Side-chain substitutions in a minibinder directed at CGI121

The target was the EKC/KEOPS complex subunit CGI121 from Coccidioides immitis: MSLIETHHLSYLPESHPVHVALYRDLQNASFLREQLLAGNTEFEYAFIDASMIFSRNHIFAAIFRAVRDYINNRLKSKNVHSEIVFSLGGSNNIADAFRRFGISESTRDLLVVKVSTAPEITHESVSKHLEHNIKALPCPFTEESLASMTDRARLRKVYKFGSVGADTFKRLDEVEQGKNGSETTKEAARKHIDMLLMGAIAIRGAT

The starting design was a minibinder of 86 residues: MSKDEKLMLKDFFKLLLFAFSMPDVNPMRFLFNILVFFSPEKMGSPTFAKVHNALKEKAEEIKGMSHKEQRKELIKLVKKLEKKYL

Backbone model:
Amino acid sequence: MSLIETHHLSYLPESHPVHVALYRDLQNASFLREQLLAGNTEFEYAFIDASMIFSRNHIFAAIFRAVRDYINNRLKSKNVHSEIVFSLGGSNNIADAFRRFGISESTRDLLVVKVSTAPEITHESVSKHLEHNIKALPCPFTEESLASMTDRARLRKVYKFGSVGADTFKRLDEVEQGKNGSETTKEAARKHIDMLLMGAIAIRGAT
Amino acid sequence: MSKDEKLMLKDFFKLLLFAFSMPDVNPMRFLFNILVFFSPEKMGSPTFAKVHNALKEKAEEIKGMSHKEQRKELIKLVKKLEKKYL
Repeated sequence: MSLIETHHLSYLPESHPVHVALYRDLQNASFLREQLLAGNTEFEYAFIDASMIFSRNHIFAAIFRAVRDYINNRLKSKNVHSEIVFSLGGSNNIADAFRRFGISESTRDLLVVKVSTAPEITHESVSKHLEHNIKALPCPFTEESLASMTDRARLRKVYKFGSVGADTFKRLDEVEQGKNGSETTKEAARKHIDMLLMGAIAIRGAT
Repeated sequence: MSKDEKLMLKDFFKLLLFAFSMPDVNPMRFLFNILVFFSPEKMGSPTFAKVHNALKEKAEEIKGMSHKEQRKELIKLVKKLEKKYL
């Protein structure tokens, strides 16, 4: 059973809810990539390498940006799902965003996003299709699950933080992951990292 | 305000000043993203709520201006907020 979450995002139409599922131990990355490359519309999802997702807020910022551009006819990529992957990127280069955030042959932890672009796309239909086609272990979409998956060093290399700089992210990451830090200090560091990542997405969404 | 909150707010203002200074950035679209992503509830700070409200009020005041004038007004506001809270 997939542990899919369905969300109606603030400031977005009720007709376009978003379905999110998290998986570990993915076995069929090649198959899923082949469906995307073939243009198989049955497999039109955002297939995201979860090691590149820091938090729930991080991915929801990218989803919000993509869905808003979808409803305003401002997509830069082929569809709303590819736009989510593009929105995670730190540049205008669509191919770079897919290489860095999209599913690859080596992906082990997978985040799947589906936007209801038609009324037949529902929590139930998405759940059934993912259960049949994703060969992986369902995982609760929680901050704890994501924290266990995230490649912090790779995120730091990919994101540009404007005048704040990569040293700030590195320092915050060391505080958050430190052995002897208080939980209050670690939570503050996580919130600060979250702000930097969402800020980068906000800037790119306005160019 | 705690030391950690002050550091985060300082970097938040740096982010805002950076974005509002970029000619390629639509200032009102960026500000809308900021207001949505960084709601007072998500940030959990009374000071941040005041900053959020100030940005929201300024957005309504300047929405009819050119992008160039919007950037100027927003940079001025951020610098004022920086002096007030930092």

The site was largely helical. One stretch of the target, from Ala188 to Ala206, presented His192 and a nonpolar surface made of Met195, Met198, Gly199, Ala202 and Ile203. Beside it lay the target's Phe64 and its basic Arg65, Arg68 and Arg74. The binder met this site with its first two helices and adjoining loops. All structures and binding outcomes here come from computed models of the interface, not from measurement. Each mutant was compared with its parent sequence, the best design at that point.

1. Consider Asn33Tyr, in helix 2 of the binder. Relative to the parent sequence, predicted affinity was neither raised nor lowered. Asn33 had hydrogen-bonded to the backbone of target Ala202. Tyrosine gave up that bond but lay against target Phe64, Arg65, Ala202 and Gly205, while helix 1 lost some packing. The gains and losses may have cancelled, and Asn33 stayed.

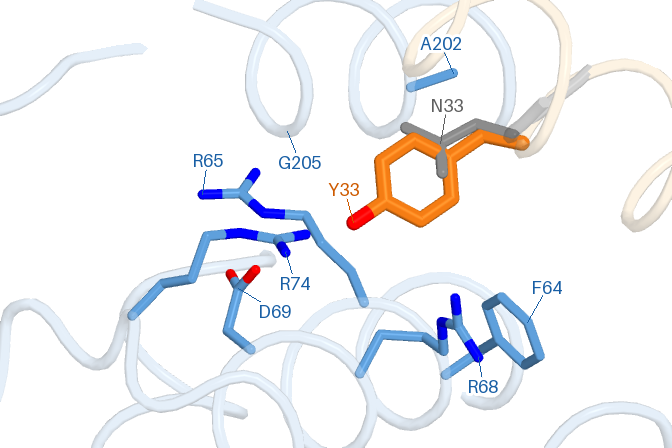
Asn33Tyr near target Phe64, Arg65 and Ala202, with the old side chain gray, the new one orange and target residues blue. These views use one predicted model apiece and draw its polar contacts as dashes; the description keeps to bonds found in a majority of the models.

2. The pair Asn26Met and Arg29Tyr was predicted to be highly detrimental to binding. In the parent sequence, loop residue Asn26 shared a backbone hydrogen bond with target Ala206, and Arg29 of helix 2 rested on target Arg74 and Ala206. The mutant could not be placed reliably on the target, so its contacts offered no explanation. Both substitutions were discarded.

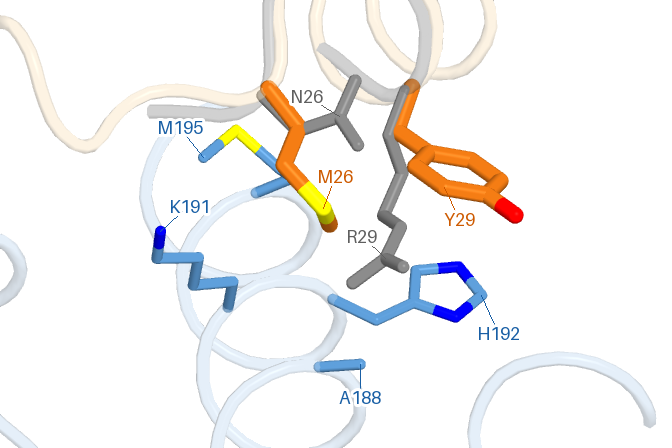
Asn26Met and Arg29Tyr, with the parent overlaid on the new pose and target Ala188, Lys191, His192 and Met195 drawn.

3. Against the target, the Leu15Val mutant was predicted to perform far worse than the parent sequence. Leu15, in helix 1, had covered target Gly199 and Ile203, and with valine the binding arrangement became uncertain. The shorter, β-branched side chain may have filled that space poorly in this background. Leucine was retained.

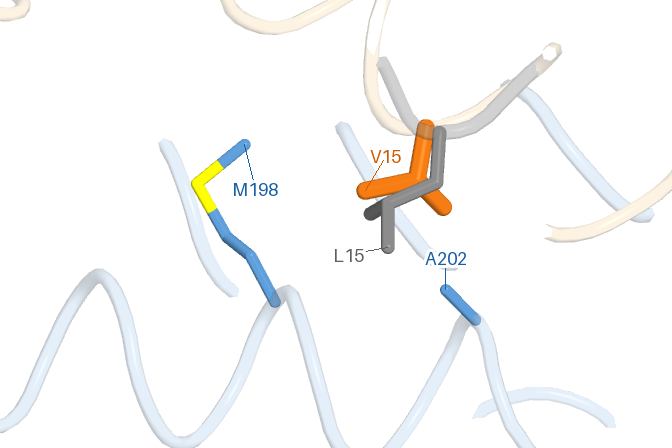
Leu15Val, with the parent overlaid on the new pose and target Met198 and Ala202 drawn.

4. Consider Phe30Val, in helix 2, which sharply lowered predicted affinity. The phenyl ring had spanned target Ala202 and Ile203, whereas valine reached only the latter. Helix 1 also lost packing, and new contacts with target Thr207 evidently did not compensate. A large side chain was probably needed to reach the small alanine, and Phe30 was kept.

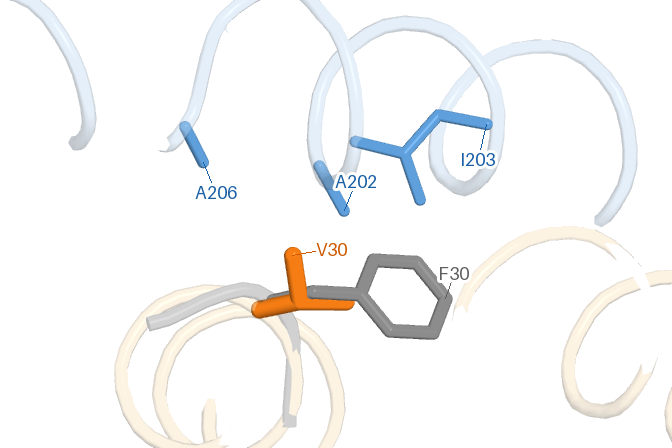
Phe30Val beside target Ala202, Ile203 and Ala206.

5. Together, Leu7Ser and Met8Asn in helix 1 were expected to be very harmful to binding. Leu7 had only grazed target His192, but Met8 had lain against target Lys191 and His192. No dependable model of the mutant complex emerged. Making both side chains polar may have removed useful packing or weakened the helix, and neither change was kept.

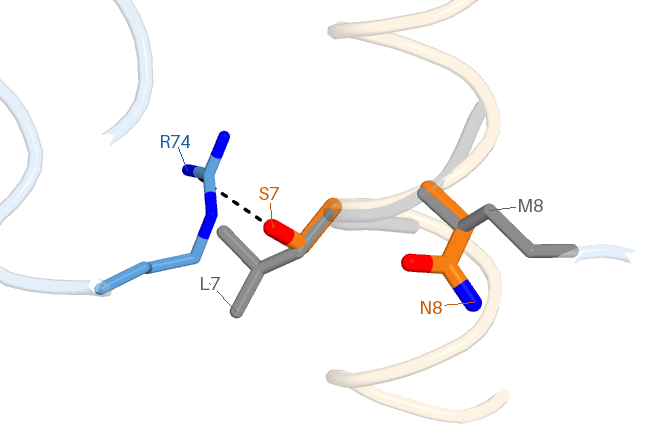
Leu7Ser and Met8Asn, with the parent overlaid on the new pose and target Arg74 drawn.

6. The Asn33Asp mutant performed slightly better than the parent sequence in the prediction. Aspartate exchanged the hydrogen bond and packing at target Ala202 for a salt bridge and packing with target Arg65. Elsewhere, binder Asp4 gained a salt bridge to target Arg171. A negative charge plausibly suited this arginine-rich edge of the site, and Asp33 entered the parent sequence.

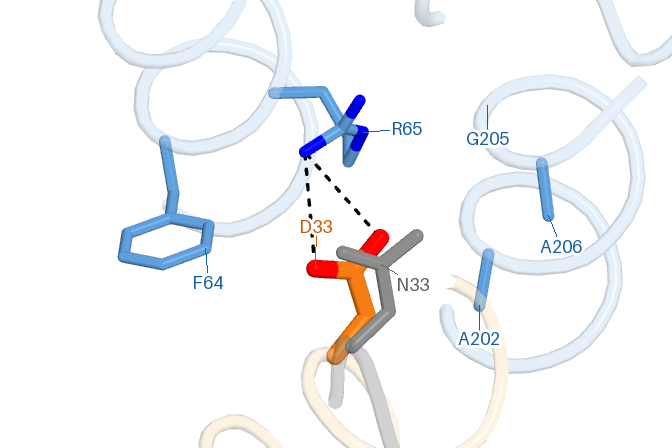
Asn33Asp among target Phe64, Arg65, Ala202 and Gly205.

7. Consider Asp11Trp with Leu15Thr, both in helix 1. Computed affinity was lowered. Tryptophan kept the contact with target Val164 and reached target Leu196, but forfeited the aspartate's hydrogen bond to target His192. Threonine, smaller and more polar than leucine, scarcely met target Gly199 and Ile203. Either loss could have been responsible, and the pair was dropped.

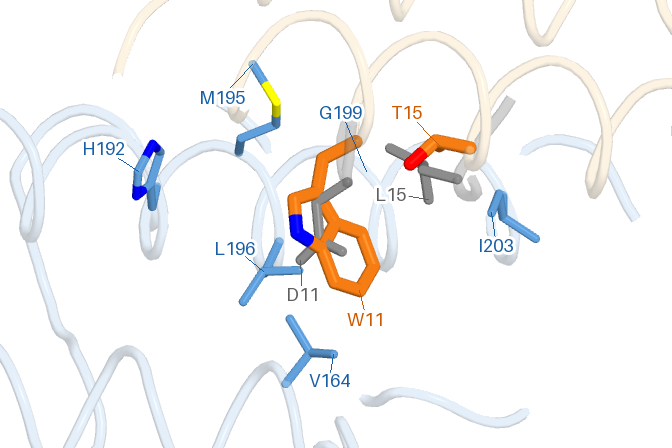
Asp11Trp and Leu15Thr with target Val164, His192, Leu196, Gly199 and Ile203.

8. Arg29Glu was predicted to be strongly detrimental to binding. Arg29 had sat near the like charges of target Arg65 and Arg74, and glutamate did form a salt bridge with the latter. However, the arginine's packing on target Arg74 and Ala206 disappeared, as did the backbone bond from binder Asn26 to target Ala206. Arg29 was retained; its packing and the seating of the nearby loop apparently mattered more than charge pairing.

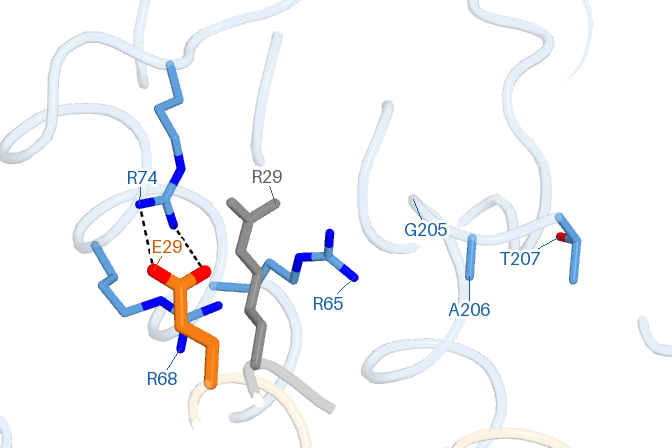
Arg29Glu with target Arg65, Arg68, Arg74 and Ala206.

9. Against the target, the mutant carrying Phe12Ile and Phe37Tyr was modelled as far worse than the parent sequence. Phe12 of helix 1 had rested on target Met195, and Phe37 of helix 2 had nestled among target Ala61, Phe64, Arg65, Met198 and Ala202. Burying a hydroxyl in that mostly nonpolar pocket could be costly, but the mutant's placement was uncertain and the effects were not separable. Both phenylalanines stayed.

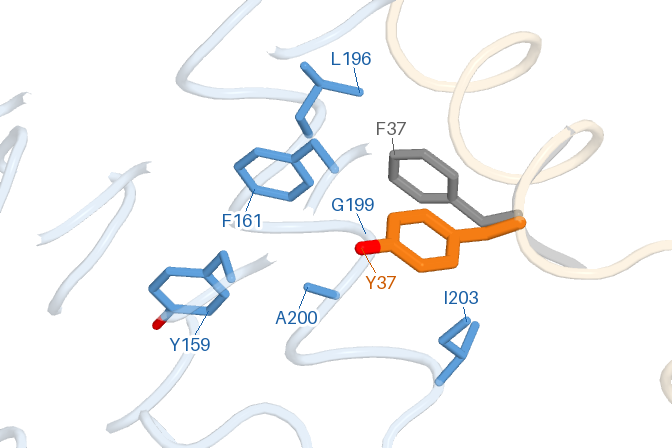
Phe37Tyr, with the parent overlaid on the new pose and target Tyr159, Phe161, Leu196 and Ile203 drawn.

10. Consider Met8Asn with Phe32Trp. Relative to the parent sequence, predicted affinity fell. Asn8 only brushed target Lys191 and His192, where methionine had packed. In helix 2, Phe32 had contacted target Tyr11, Phe64 and Arg68, yet the larger tryptophan merely skimmed that arginine. Both positions seemed to fit less closely, and the mutant was set aside.

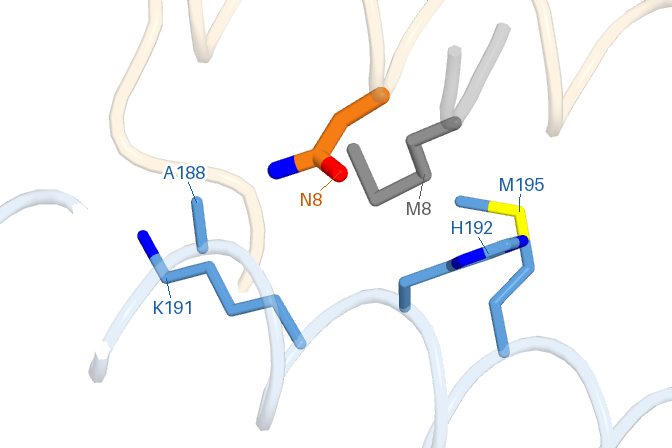
Met8Asn beside target Ala188, Lys191, His192 and Met195.

11. Leu15Val combined with Asp33Tyr was predicted to be beneficial for binding. Tyrosine replaced the salt bridge to target Arg65 with broad packing across target Phe64, Arg65, Ala202 and Gly205, and binder Phe37 regained target Ile201. Val15 made only glancing contacts around target Gly199. In the starting design, valine alone had been very unfavorable and tyrosine neutral, so their effects appeared to depend on each other, although the contacts did not show how. Both were carried forward.

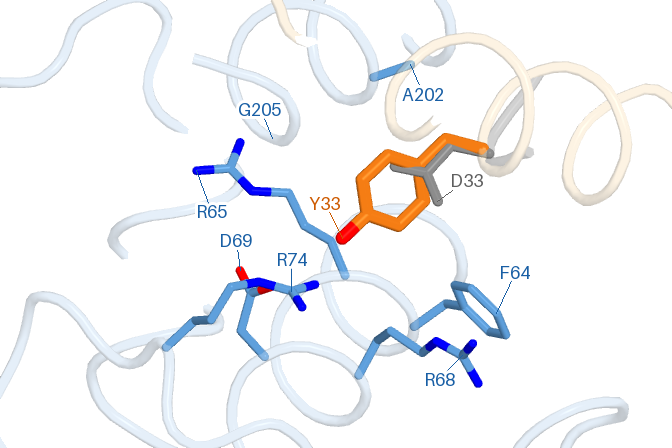
Asp33Tyr among target Phe64, Arg65, Ala202 and Gly205.

12. The mutant bearing Asp4Glu and Val15Met, both in helix 1, fared far worse than the parent sequence in the prediction. Asp4 had paired with target Arg171 and touched target Ala188, while Val15 had sat lightly on the nonpolar surface. The longer side chains may have disturbed the seating of the helix, but no trustworthy arrangement was obtained to show this. Neither was adopted.

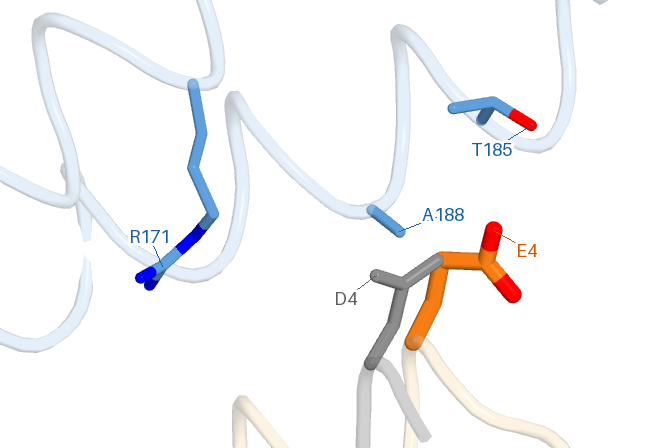
Asp4Glu with target Arg171, Thr185 and Ala188.

13. Consider Val15Met with Phe32Gln. Modelled affinity was greatly lowered. Methionine settled against target Gly199 and Ile203, but its neighbors Asp11 and Phe18 lost packing on target His192 and Ile203, respectively. Glutamine lost the aromatic contact with target Phe64 and hardly reached target Arg68. Crowding at position 15, loss of the ring at 32, or both could explain the result, and the parent sequence stood.

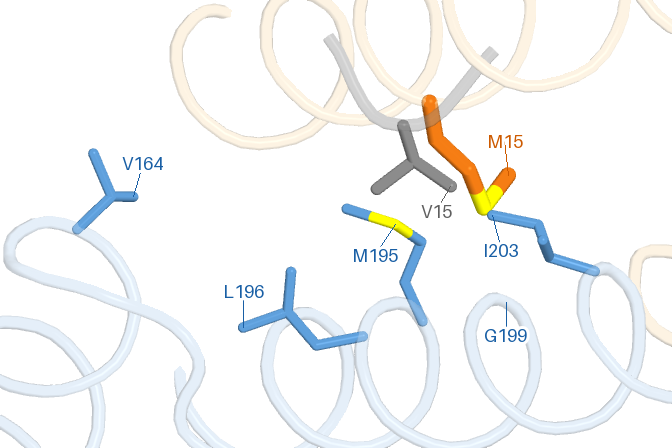
Val15Met with target Val164, Met195, Leu196, Gly199 and Ile203.

14. Phe37Met with Phe38Leu, at the end of helix 2 and in the following loop, was expected to be detrimental to binding. Met37 occupied the same pocket but no longer reached target Ile201, and Leu38 preserved contact with target Met195 and Met198. These aliphatic side chains presumably filled the space less fully than the rings, which were retained.

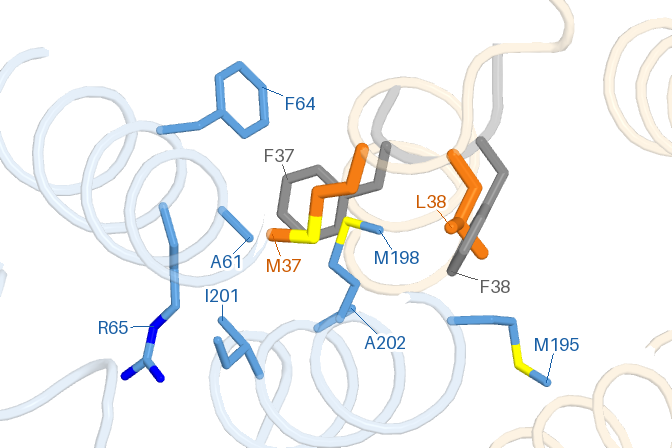
Phe37Met and Phe38Leu with target Ala61, Phe64, Met195, Met198 and Ile201.

15. Against the target, the mutant with Val25His and Ile34Leu was predicted to perform far worse than the parent sequence. Loop position 25 remained marginal to the interface, and Leu34 of helix 2 gained packing on target Ala202. However, binder Asn26 lost its backbone bond to target Ala206, and binder Asp11 approached the like charge of target Asp167. These indirect changes may have outweighed a new salt bridge from binder Lys14 to that target aspartate. The pair was rejected.

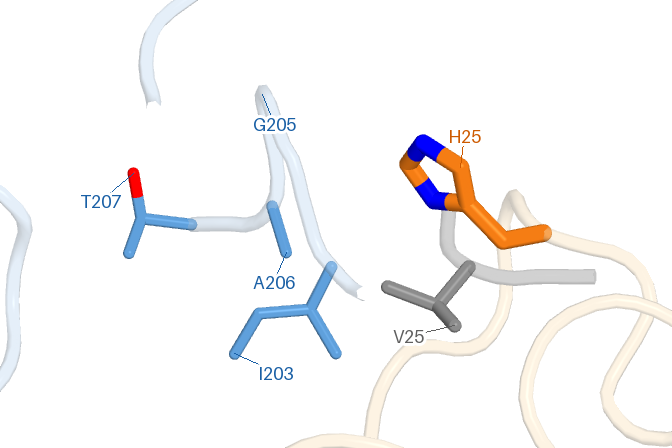
Val25His near target Ile203, Gly205, Ala206 and Thr207.

16. Consider Ala19Gly in helix 1 with Arg71Lys in helix 4. Predicted affinity was slightly raised. Glycine gave up most of the alanine's contact with target Ile203, but binder Val15 now packed against target Gly199, and binder Asp24 against target Thr207. Position 71 had no consistent target contact before or after. Removing a methyl group may have let helix 1 settle differently, though neither substitution was tested alone. Both joined the parent sequence.

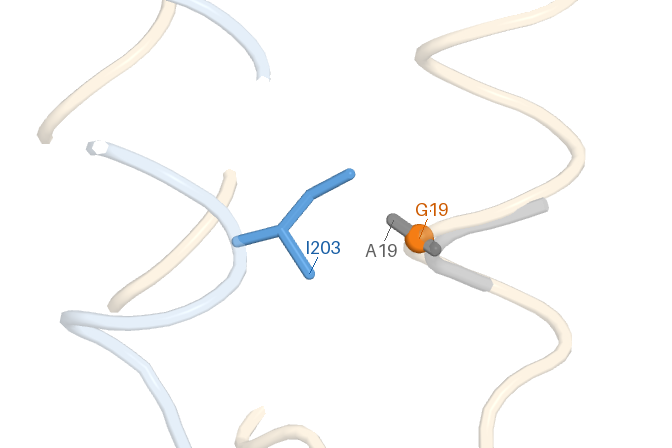
Ala19Gly beside target Ile203.

17. Ser39Pro, in the loop after helix 2, together with Leu74Gly in helix 4, was predicted to benefit binding. Neither position engaged the target steadily in either design, but binder Lys42 gained a hydrogen bond to target Asn57. Proline restricts the backbone and might have organized this loop, although the contacts could not assign the gain to either substitution. Both were carried forward.

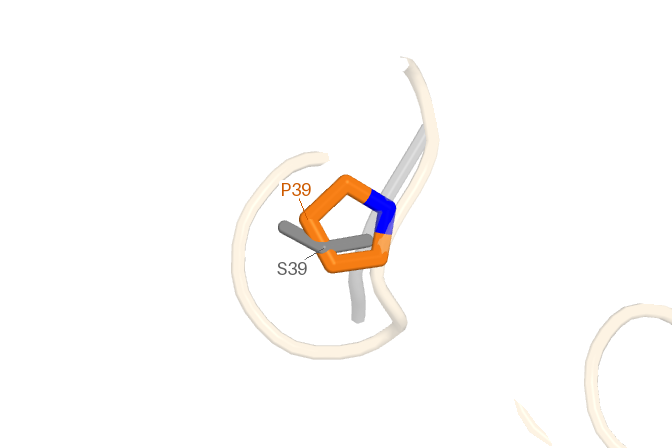
Ser39Pro, with no target residue close enough to be drawn.

18. The Tyr33Asp mutant performed worse than the parent sequence in the prediction. Aspartate restored the salt bridge to target Arg65 but surrendered the ring's contacts with target Phe64 and Gly205, and the bond from binder Lys42 to target Asn57 was lost. In this background, unlike the starting one, broad packing seemed more valuable than the charge pair. Tyr33 was kept.

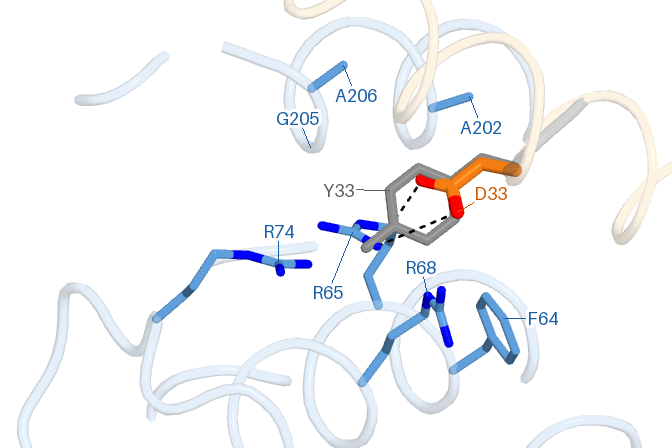
Tyr33Asp among target Phe64, Arg65, Ala202 and Gly205.

The best design was therefore mutant 17, which was predicted to bind far better than the start. It carried Leu15Val, Ala19Gly, Asn33Tyr, Ser39Pro, Arg71Lys and Leu74Gly.

Its sequence was: MSKDEKLMLKDFFKVLLFGFSMPDVNPMRFLFYILVFFPPEKMGSPTFAKVHNALKEKAEEIKGMSHKEQKKEGIKLVKKLEKKYL

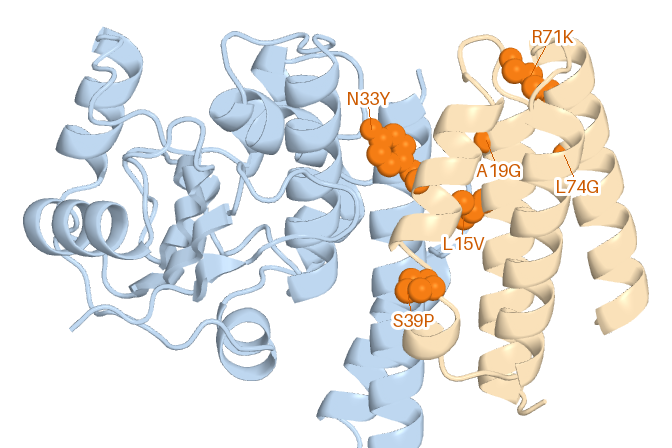
The final complex, with the target pale blue, the binder pale orange and side chains that differ from the start as orange spheres.

Overall, the predictions favored an aromatic binder face over the target's nonpolar surface: Phe30 on target Ala202 and Ile203, Phe32 on target Phe64, Phe37 in the pocket by target Ala61 and Ile201, and Phe12 and Phe38 on target Met195. Every mutant that replaced one of these rings scored lower, although only Phe30 was tested alone. Around this core, the favored designs kept Met8 and a hydrogen-bonding Asp11 against target His192, the backbone bond from Asn26 to target Ala206, and the long Arg29 side chain against target Arg74.

The models also favored Tyr33 across target Phe64 and Arg65 when it was accompanied by a compact, nonpolar Val15, a residue that had scored poorly on its own. They disfavored shrinking Phe30, reversing the charge at binder position 29, and combinations that put asparagine at 8 or methionine or threonine at 15. On this target, preserving close packing and the loop's backbone hydrogen bond was a better guide to predicted affinity than adding salt bridges.